Interviewer: The target is a homeodomain-like domain-containing protein from Nocardiopsaceae: MSHPIDDVEQLIANAEAEMPPSTRSRLIAKLRMGKHIDEAAAELEISPRQVFSTARILQSFGDQLDSTLTDQRDPSLPHGTVTGYNKRCRCPECRGALQRRI

The starting nanobody, numbered sequentially along its chain, is: QVQLVETGGGLVQPGGSLRLSCTASGFLIVLNIMNWVRQAPGKGLEWLSGINKVRGETYYADSVKGRFTISRDNAKNTLYLQMNSLQPDDTAVYFCAKNAEGYSVFGNLNALDIWGQGTQVTVSS

Computed backbone of the complex, before any changes:
Amino acid sequence: MSHPIDDVEQLIANAEAEMPPSTRSRLIAKLRMGKHIDEAAAELEISPRQVFSTARILQSFGDQLDSTLTDQRDPSLPHGTVTGYNKRCRCPECRGALQRRI
Amino acid sequence: QVQLVETGGGLVQPGGSLRLSCTASGFLIVLNIMNWVRQAPGKGLEWLSGINKVRGETYYADSVKGRFTISRDNAKNTLYLQMNSLQPDDTAVYFCAKNAEGYSVFGNLNALDIWGQGTQVTVSS
């Protein structure tokens, strides 16, 4: 018999399996060295979509990822705009701008 | 398309109850912080309640705490506001709204980026 929170707990468990703690730590380390998230994810054999999906589910990782992307972003880009996103910025403001446009 | 559509507004007598619904398309409500906000005639926006992503922790403004209950149905991708003990000063347009990417605050209207069209609630004898 299913427990009332089973679908949320399964969502969390699947995210943990997709990106275990060591994988999450390795991704953050690559980003801190200045690597773009597309390349960092590729080196870990995961997609950026999987990274952002996991980040939405695992809050501690998501907060760390967003902080790291913000710290490493090109300050000359117009962050929070579709232009910034199109120039490959993936900080939370630029990702949010794309979502609002769609 | 990213969209929020509120339904369930209407006319209700003082002391009555009403349940508002907000259906999302283009994103999953379970993965986002979702909120209810209202605007009474001639007044500014008032944040009422929020529900956190994933585990669904709930938060309320003091003005509605104990009378209003936020909830969600992840399978239907729908947010709810159960409003009890309604009074005339609850008369307002009620909106659901989503926090912008990367904003994990509650009670800050500036964090909200996607809004529904609103649904009118009128509490009158």

Designer: Every structure and every effect on binding discussed here comes from computation, not measurement.

Interviewer: What does changing the binder's leucine 31 to valine, in CDR1, do?

Designer: It is predicted to be neutral. Leu31 rests against the target's Arg56 and hydrogen-bonds to it through its own backbone. Valine keeps the packing but loses the bond, which suggests that bond contributes little. Leucine stays.

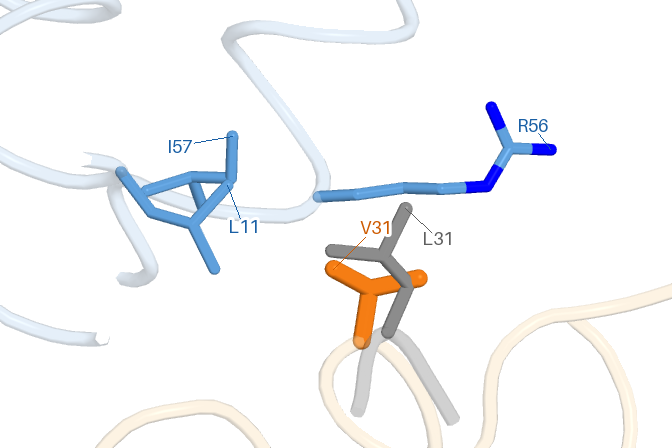
Leucine 31 to valine near target Arg56 and Ile57, with the old side chain gray, the new one orange and target residues blue. The close-ups each come from a single predicted structure, whose polar contacts are dashed; the text goes by what most predictions agree on, which may be fewer bonds.

Interviewer: And lysine 53 to arginine, in CDR2?

Designer: The modelled interface improves. Lysine only grazes the target's Ala55 and Arg56. Arginine hydrogen-bonds to the Arg56 backbone, lies against target Gln59 and forms a salt bridge with target Asp63, probably because its broad guanidinium group can serve several partners at once.

Elsewhere, binder Asn52 and Ser104 gain hydrogen bonds to Gln59 and Asp63 respectively, and binder Arg55 meets target Ile12, though binder Glu101 stops packing against target Arg95. This mutant becomes the baseline.

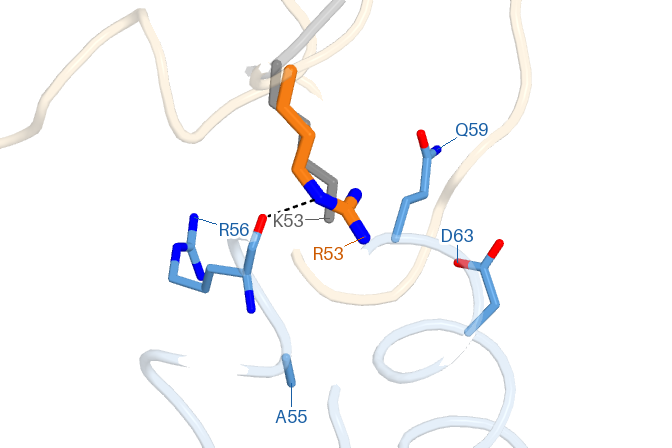
Lysine 53 to arginine, with target Ala55, Arg56, Gln59 and Asp63.

Interviewer: How does aspartate 113 to tryptophan, in CDR3, fare?

Designer: Predicted binding is weaker. Aspartate packs against the target's Arg100 and pairs with its charge. Tryptophan sits on target Gly96 instead, while binder Glu101 loses its packing against target Pro92 and Gly96. The large ring seems to cost a salt bridge and disturb a neighbor too.

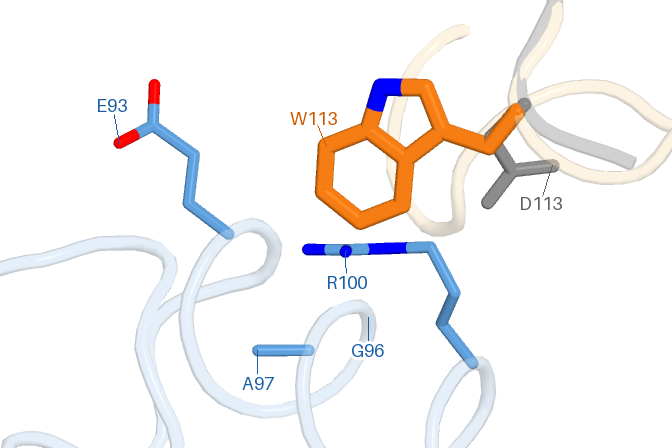
Aspartate 113 to tryptophan, with target Gly96 and Arg100.

Interviewer: What about glutamate 101 to asparagine, in the same loop?

Designer: That is predicted to destabilize the complex. Glutamate forms salt bridges with the target's Arg56 and Arg95 and lies against its Pro92 and Gly96. Asparagine, shorter and uncharged, manages only a hydrogen bond to Arg56, so both reach and charge likely matter.

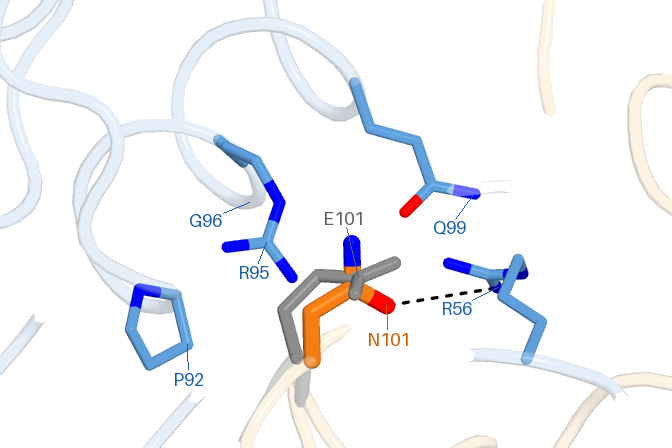
Glutamate 101 to asparagine, with target Arg56, Pro92, Arg95 and Gly96.

Interviewer: And asparagine 52 to glycine, in CDR2?

Designer: It is predicted to be deleterious. The asparagine amide suits the target's Gln59, since both can donate and accept hydrogen bonds. Glycine has no side chain, loses that bond and makes no lasting contact.

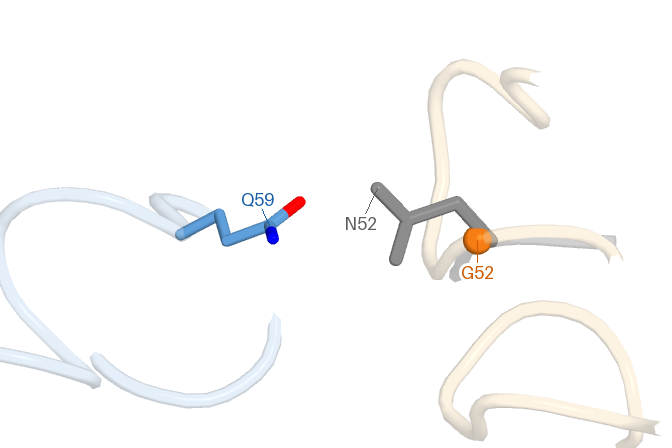
Asparagine 52 to glycine, with target Gln59.

Interviewer: What happens with arginine 55 to tryptophan, also in CDR2?

Designer: The mutant is far less likely to bind, by the model. Arginine pairs with the target's Glu9 and leans on its Ile12. With tryptophan, the binder cannot be placed reliably, so there are no new contacts to interpret. Lost charge and added bulk are plausible causes.

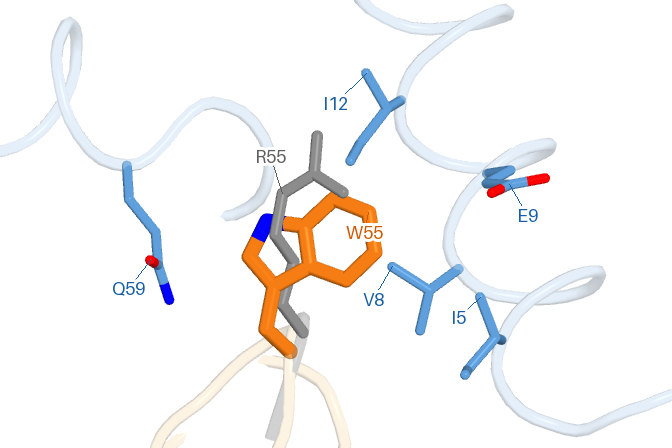
Arginine 55 to tryptophan, with target Glu9 and Ile12.

Interviewer: How about valine 30 to leucine, in CDR1?

Designer: Predicted binding is stronger. Valine hardly reaches Ile5 and Val8 on a target helix, whereas leucine settles against Ile5. Its extra length probably closes a gap to this hydrophobic patch. Leu30 joins Arg53 in the baseline.

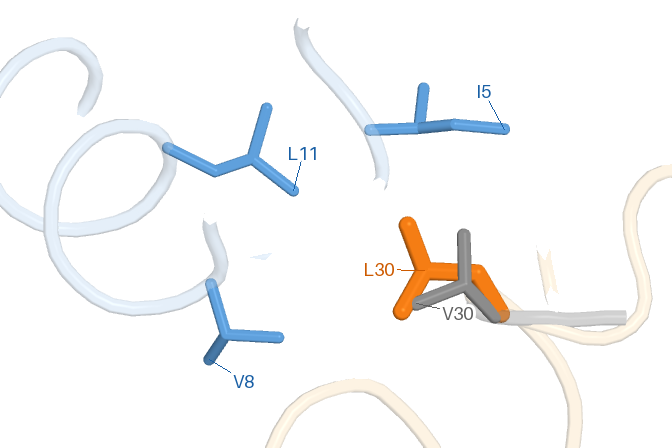
Valine 30 to leucine, with target Ile5, Val8 and Leu11.

Interviewer: And tyrosine 103 to arginine, in CDR3?

Designer: The modelled interface is essentially unchanged. Tyrosine just brushes the target's Glu93. Arginine could in principle pair with that acid, but it finds no stable partner, so a nearby opposite charge does not guarantee a salt bridge. The baseline keeps tyrosine.

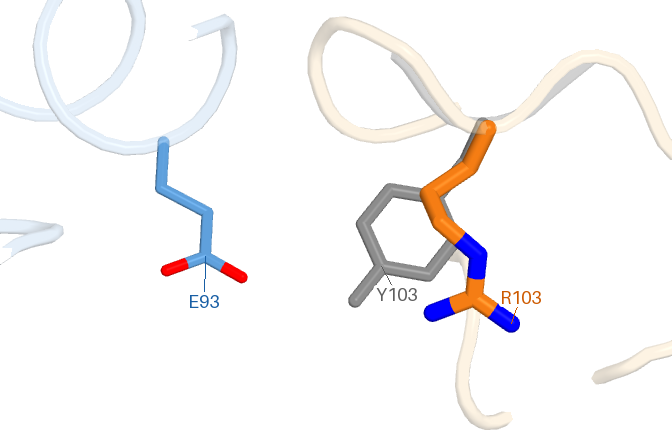
Tyrosine 103 to arginine, with target Glu93.

Interviewer: What does valine 54 to proline do in CDR2?

Designer: It is predicted to be beneficial. Valine contacts the target's Ile12 and Ile57, while proline contacts its Val8 and Ile12. Nearby, binder Leu30 gains packing against target Leu11, and binder Arg53 adds a hydrogen bond to the backbone of target Ala55. Binder Leu31 picks up Ile57 while losing its backbone bond to target Arg56.

Proline restricts the backbone, so it may hold the loop in a shape that seats its neighbors better. This substitution is carried forward too.

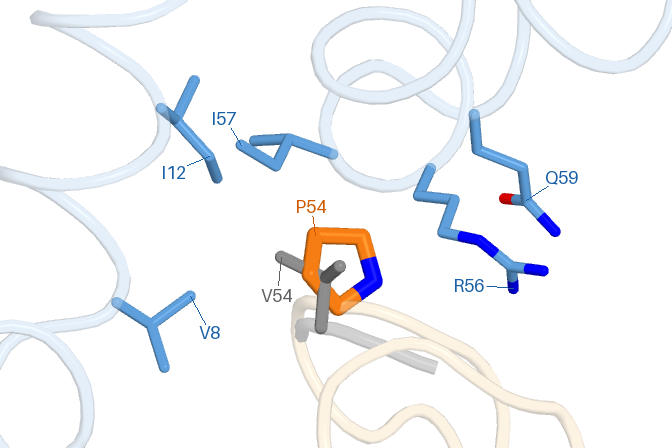
Valine 54 to proline, with target Val8, Ile12 and Ile57.

Interviewer: On that baseline, what about asparagine 52 to serine?

Designer: The modelled interface deteriorates. The hydrogen bond to target Gln59 disappears, and serine holds no steady contact in its place. As glycine also loses this bond, the position seems to need a polar group with enough reach.

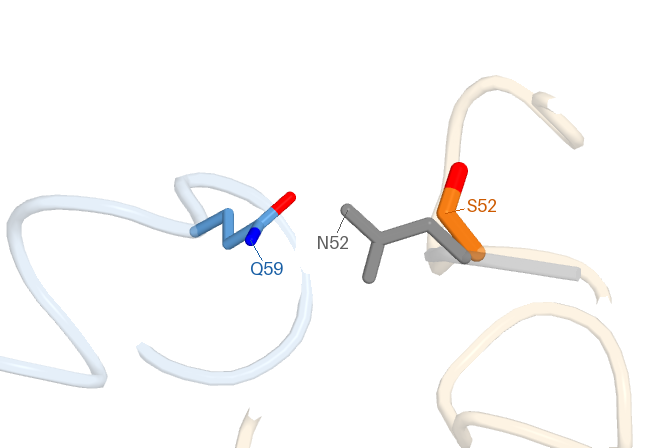
Asparagine 52 to serine, with target Gln59.

Interviewer: How does glutamate 101 to asparagine behave in this background?

Designer: Predicted binding is again weaker. The salt bridges to target Arg56 and Arg95 go, as does the contact with target Gly96, leaving asparagine against Pro92 alone. Binder Lys98 also loses its hydrogen bond to target Gln99. Both backgrounds point to a need for the acid.

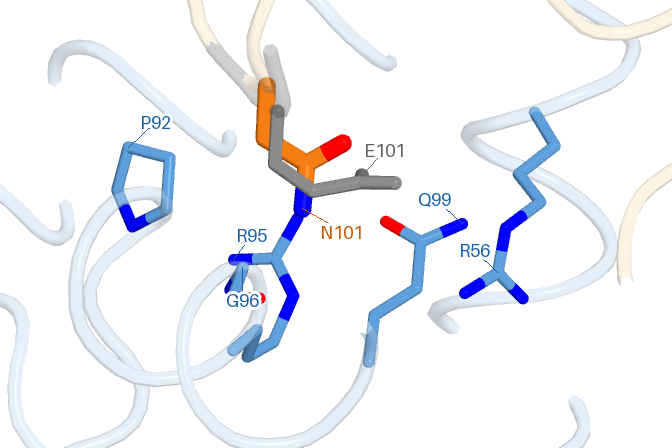
Glutamate 101 to asparagine, with target Arg56, Pro92, Arg95 and Gln99.

Interviewer: And leucine 28 to proline, in CDR1?

Designer: That is predicted to be deleterious. Leucine only skims the target's Ile5, and proline makes no persistent contact. So small a difference doesn't explain the result, though proline may constrain this loop unfavorably.

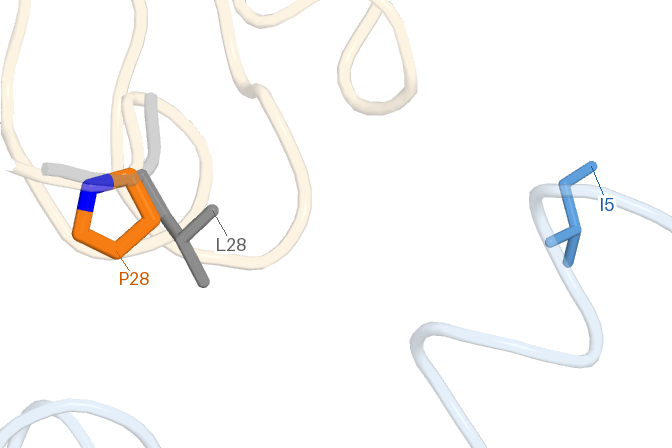
Leucine 28 to proline, with target Ile5.

Interviewer: What about glycine 102 to phenylalanine, in CDR3?

Designer: It is predicted to destabilize the complex greatly. Glycine lightly touches the target's Asp66 and Pro92. Phenylalanine packs against Pro92, but binder Glu101 loses its own contact there. That exchange hardly accounts for so large an effect. The loop may need glycine's small size or backbone freedom.

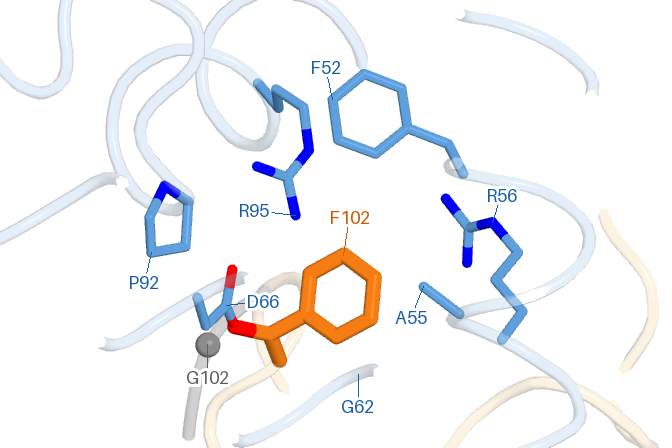
Glycine 102 to phenylalanine, with target Asp66 and Pro92.

Interviewer: How does leucine 31 to isoleucine turn out?

Designer: By the model, this mutant is less likely to bind. Leucine now lies against the target's Arg56 and Ile57, and isoleucine retains only Arg56. Valine, which also branches next to the backbone, is neutral in the starting design, perhaps because that design has no Ile57 packing at this position to lose.

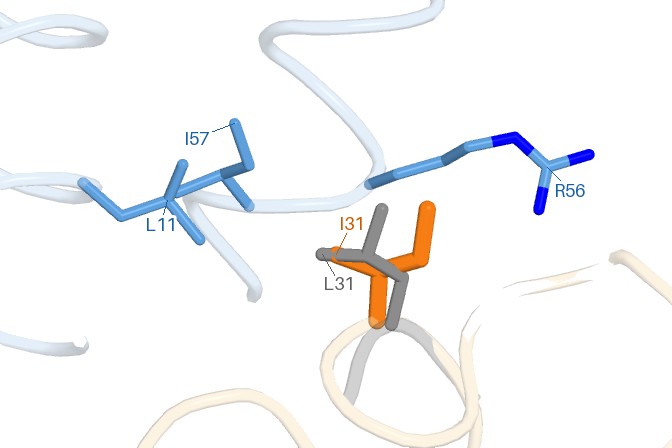
Leucine 31 to isoleucine, with target Arg56 and Ile57.

Interviewer: And proline 54 to leucine?

Designer: Predicted binding is much weaker. Proline fits against the target's Val8 and Ile12, but the leucine mutant yields no trustworthy arrangement of the complex. Valine, proline and leucine are all nonpolar, so I infer that compactness and loop shape count for more here than hydrophobicity alone.

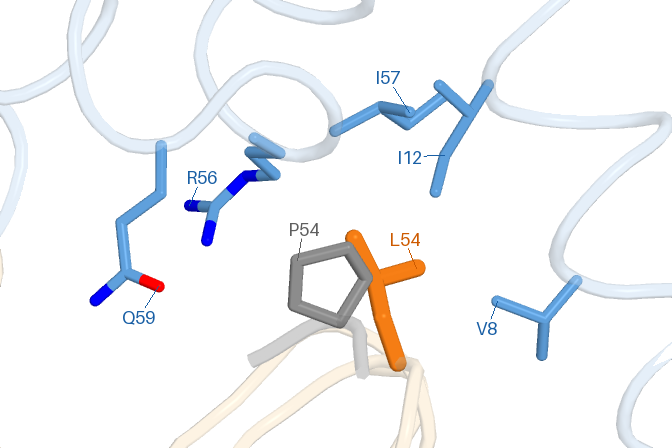
Proline 54 to leucine, with target Val8, Ile12 and Ile57.

Interviewer: What does leucine 30 to isoleucine do?

Designer: The modelled interface deteriorates. Both residues contact the target's Ile5, but isoleucine trades target Leu11 for Val8. With valine also less favored than leucine, branching farther from the backbone appears to fit this patch better.

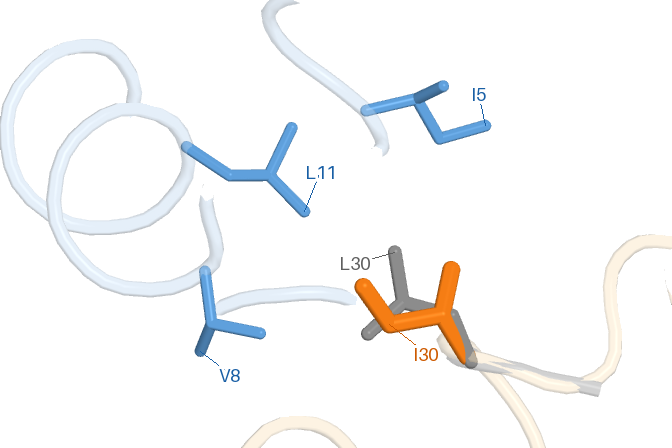
Leucine 30 to isoleucine, with target Ile5, Val8 and Leu11.

Interviewer: And arginine 53 to lysine?

Designer: It is predicted to be deleterious. Arginine bonds to the backbone of target Ala55 and Arg56, packs against Gln59 and pairs with Asp63. Lysine loses these and puts its positive charge near that of Arg56. The guanidinium's shape and hydrogen bonding seem to supply what charge alone cannot.

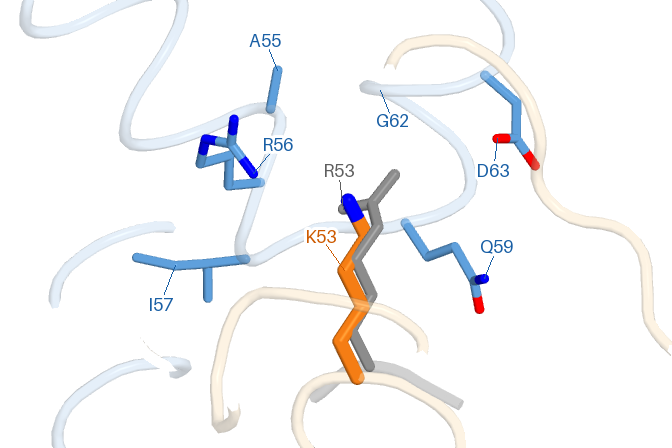
Arginine 53 to lysine, with target Ala55, Arg56, Gln59 and Asp63.

Interviewer: Which design comes out best overall?

Designer: The one combining lysine 53 to arginine, valine 30 to leucine and valine 54 to proline. Its predicted binding is far stronger than the starting nanobody's, with moderate confidence in the modelled interface. Its sequence is: QVQLVETGGGLVQPGGSLRLSCTASGFLILLNIMNWVRQAPGKGLEWLSGINRPRGETYYADSVKGRFTISRDNAKNTLYLQMNSLQPDDTAVYFCAKNAEGYSVFGNLNALDIWGQGTQVTVSS

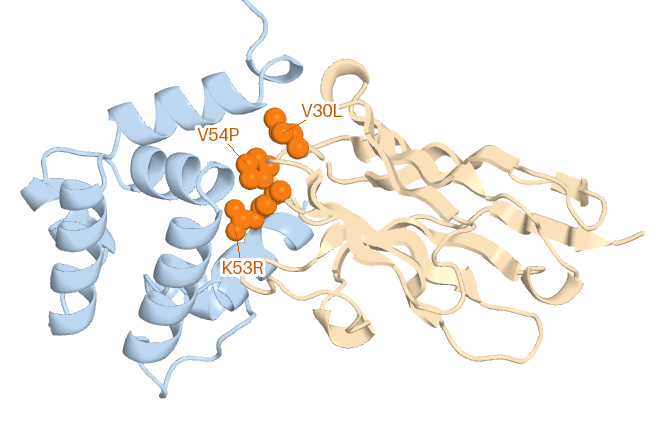
The final complex, with the target pale blue, the binder pale orange and side chains that differ from the start as orange spheres.

Interviewer: So what does this target want from a binder?

Designer: The predictions favor closely fitted nonpolar side chains on its hydrophobic helical surface: binder Leu30 against target Ile5 and Leu11, Leu31 against target Arg56 and Ile57, and a compact Pro54 against target Val8 and Ile12.

They also favor complementary charges: binder Arg53 for target Asp63 and the nearby backbone, Arg55 for target Glu9, Glu101 for target Arg56 and Arg95, and Asp113 for target Arg100. Binder Asn52 supplies an amide long enough to reach target Gln59.

On the binder, they disfavor replacing salt-bridging residues with uncharged ones, shortening Asn52, adding bulk at 54 or 102, and placing proline at 28. Even conservative substitutions, isoleucine at 30 or 31 and lysine at 53, weaken predicted binding, so side-chain shape appears to matter alongside chemical class.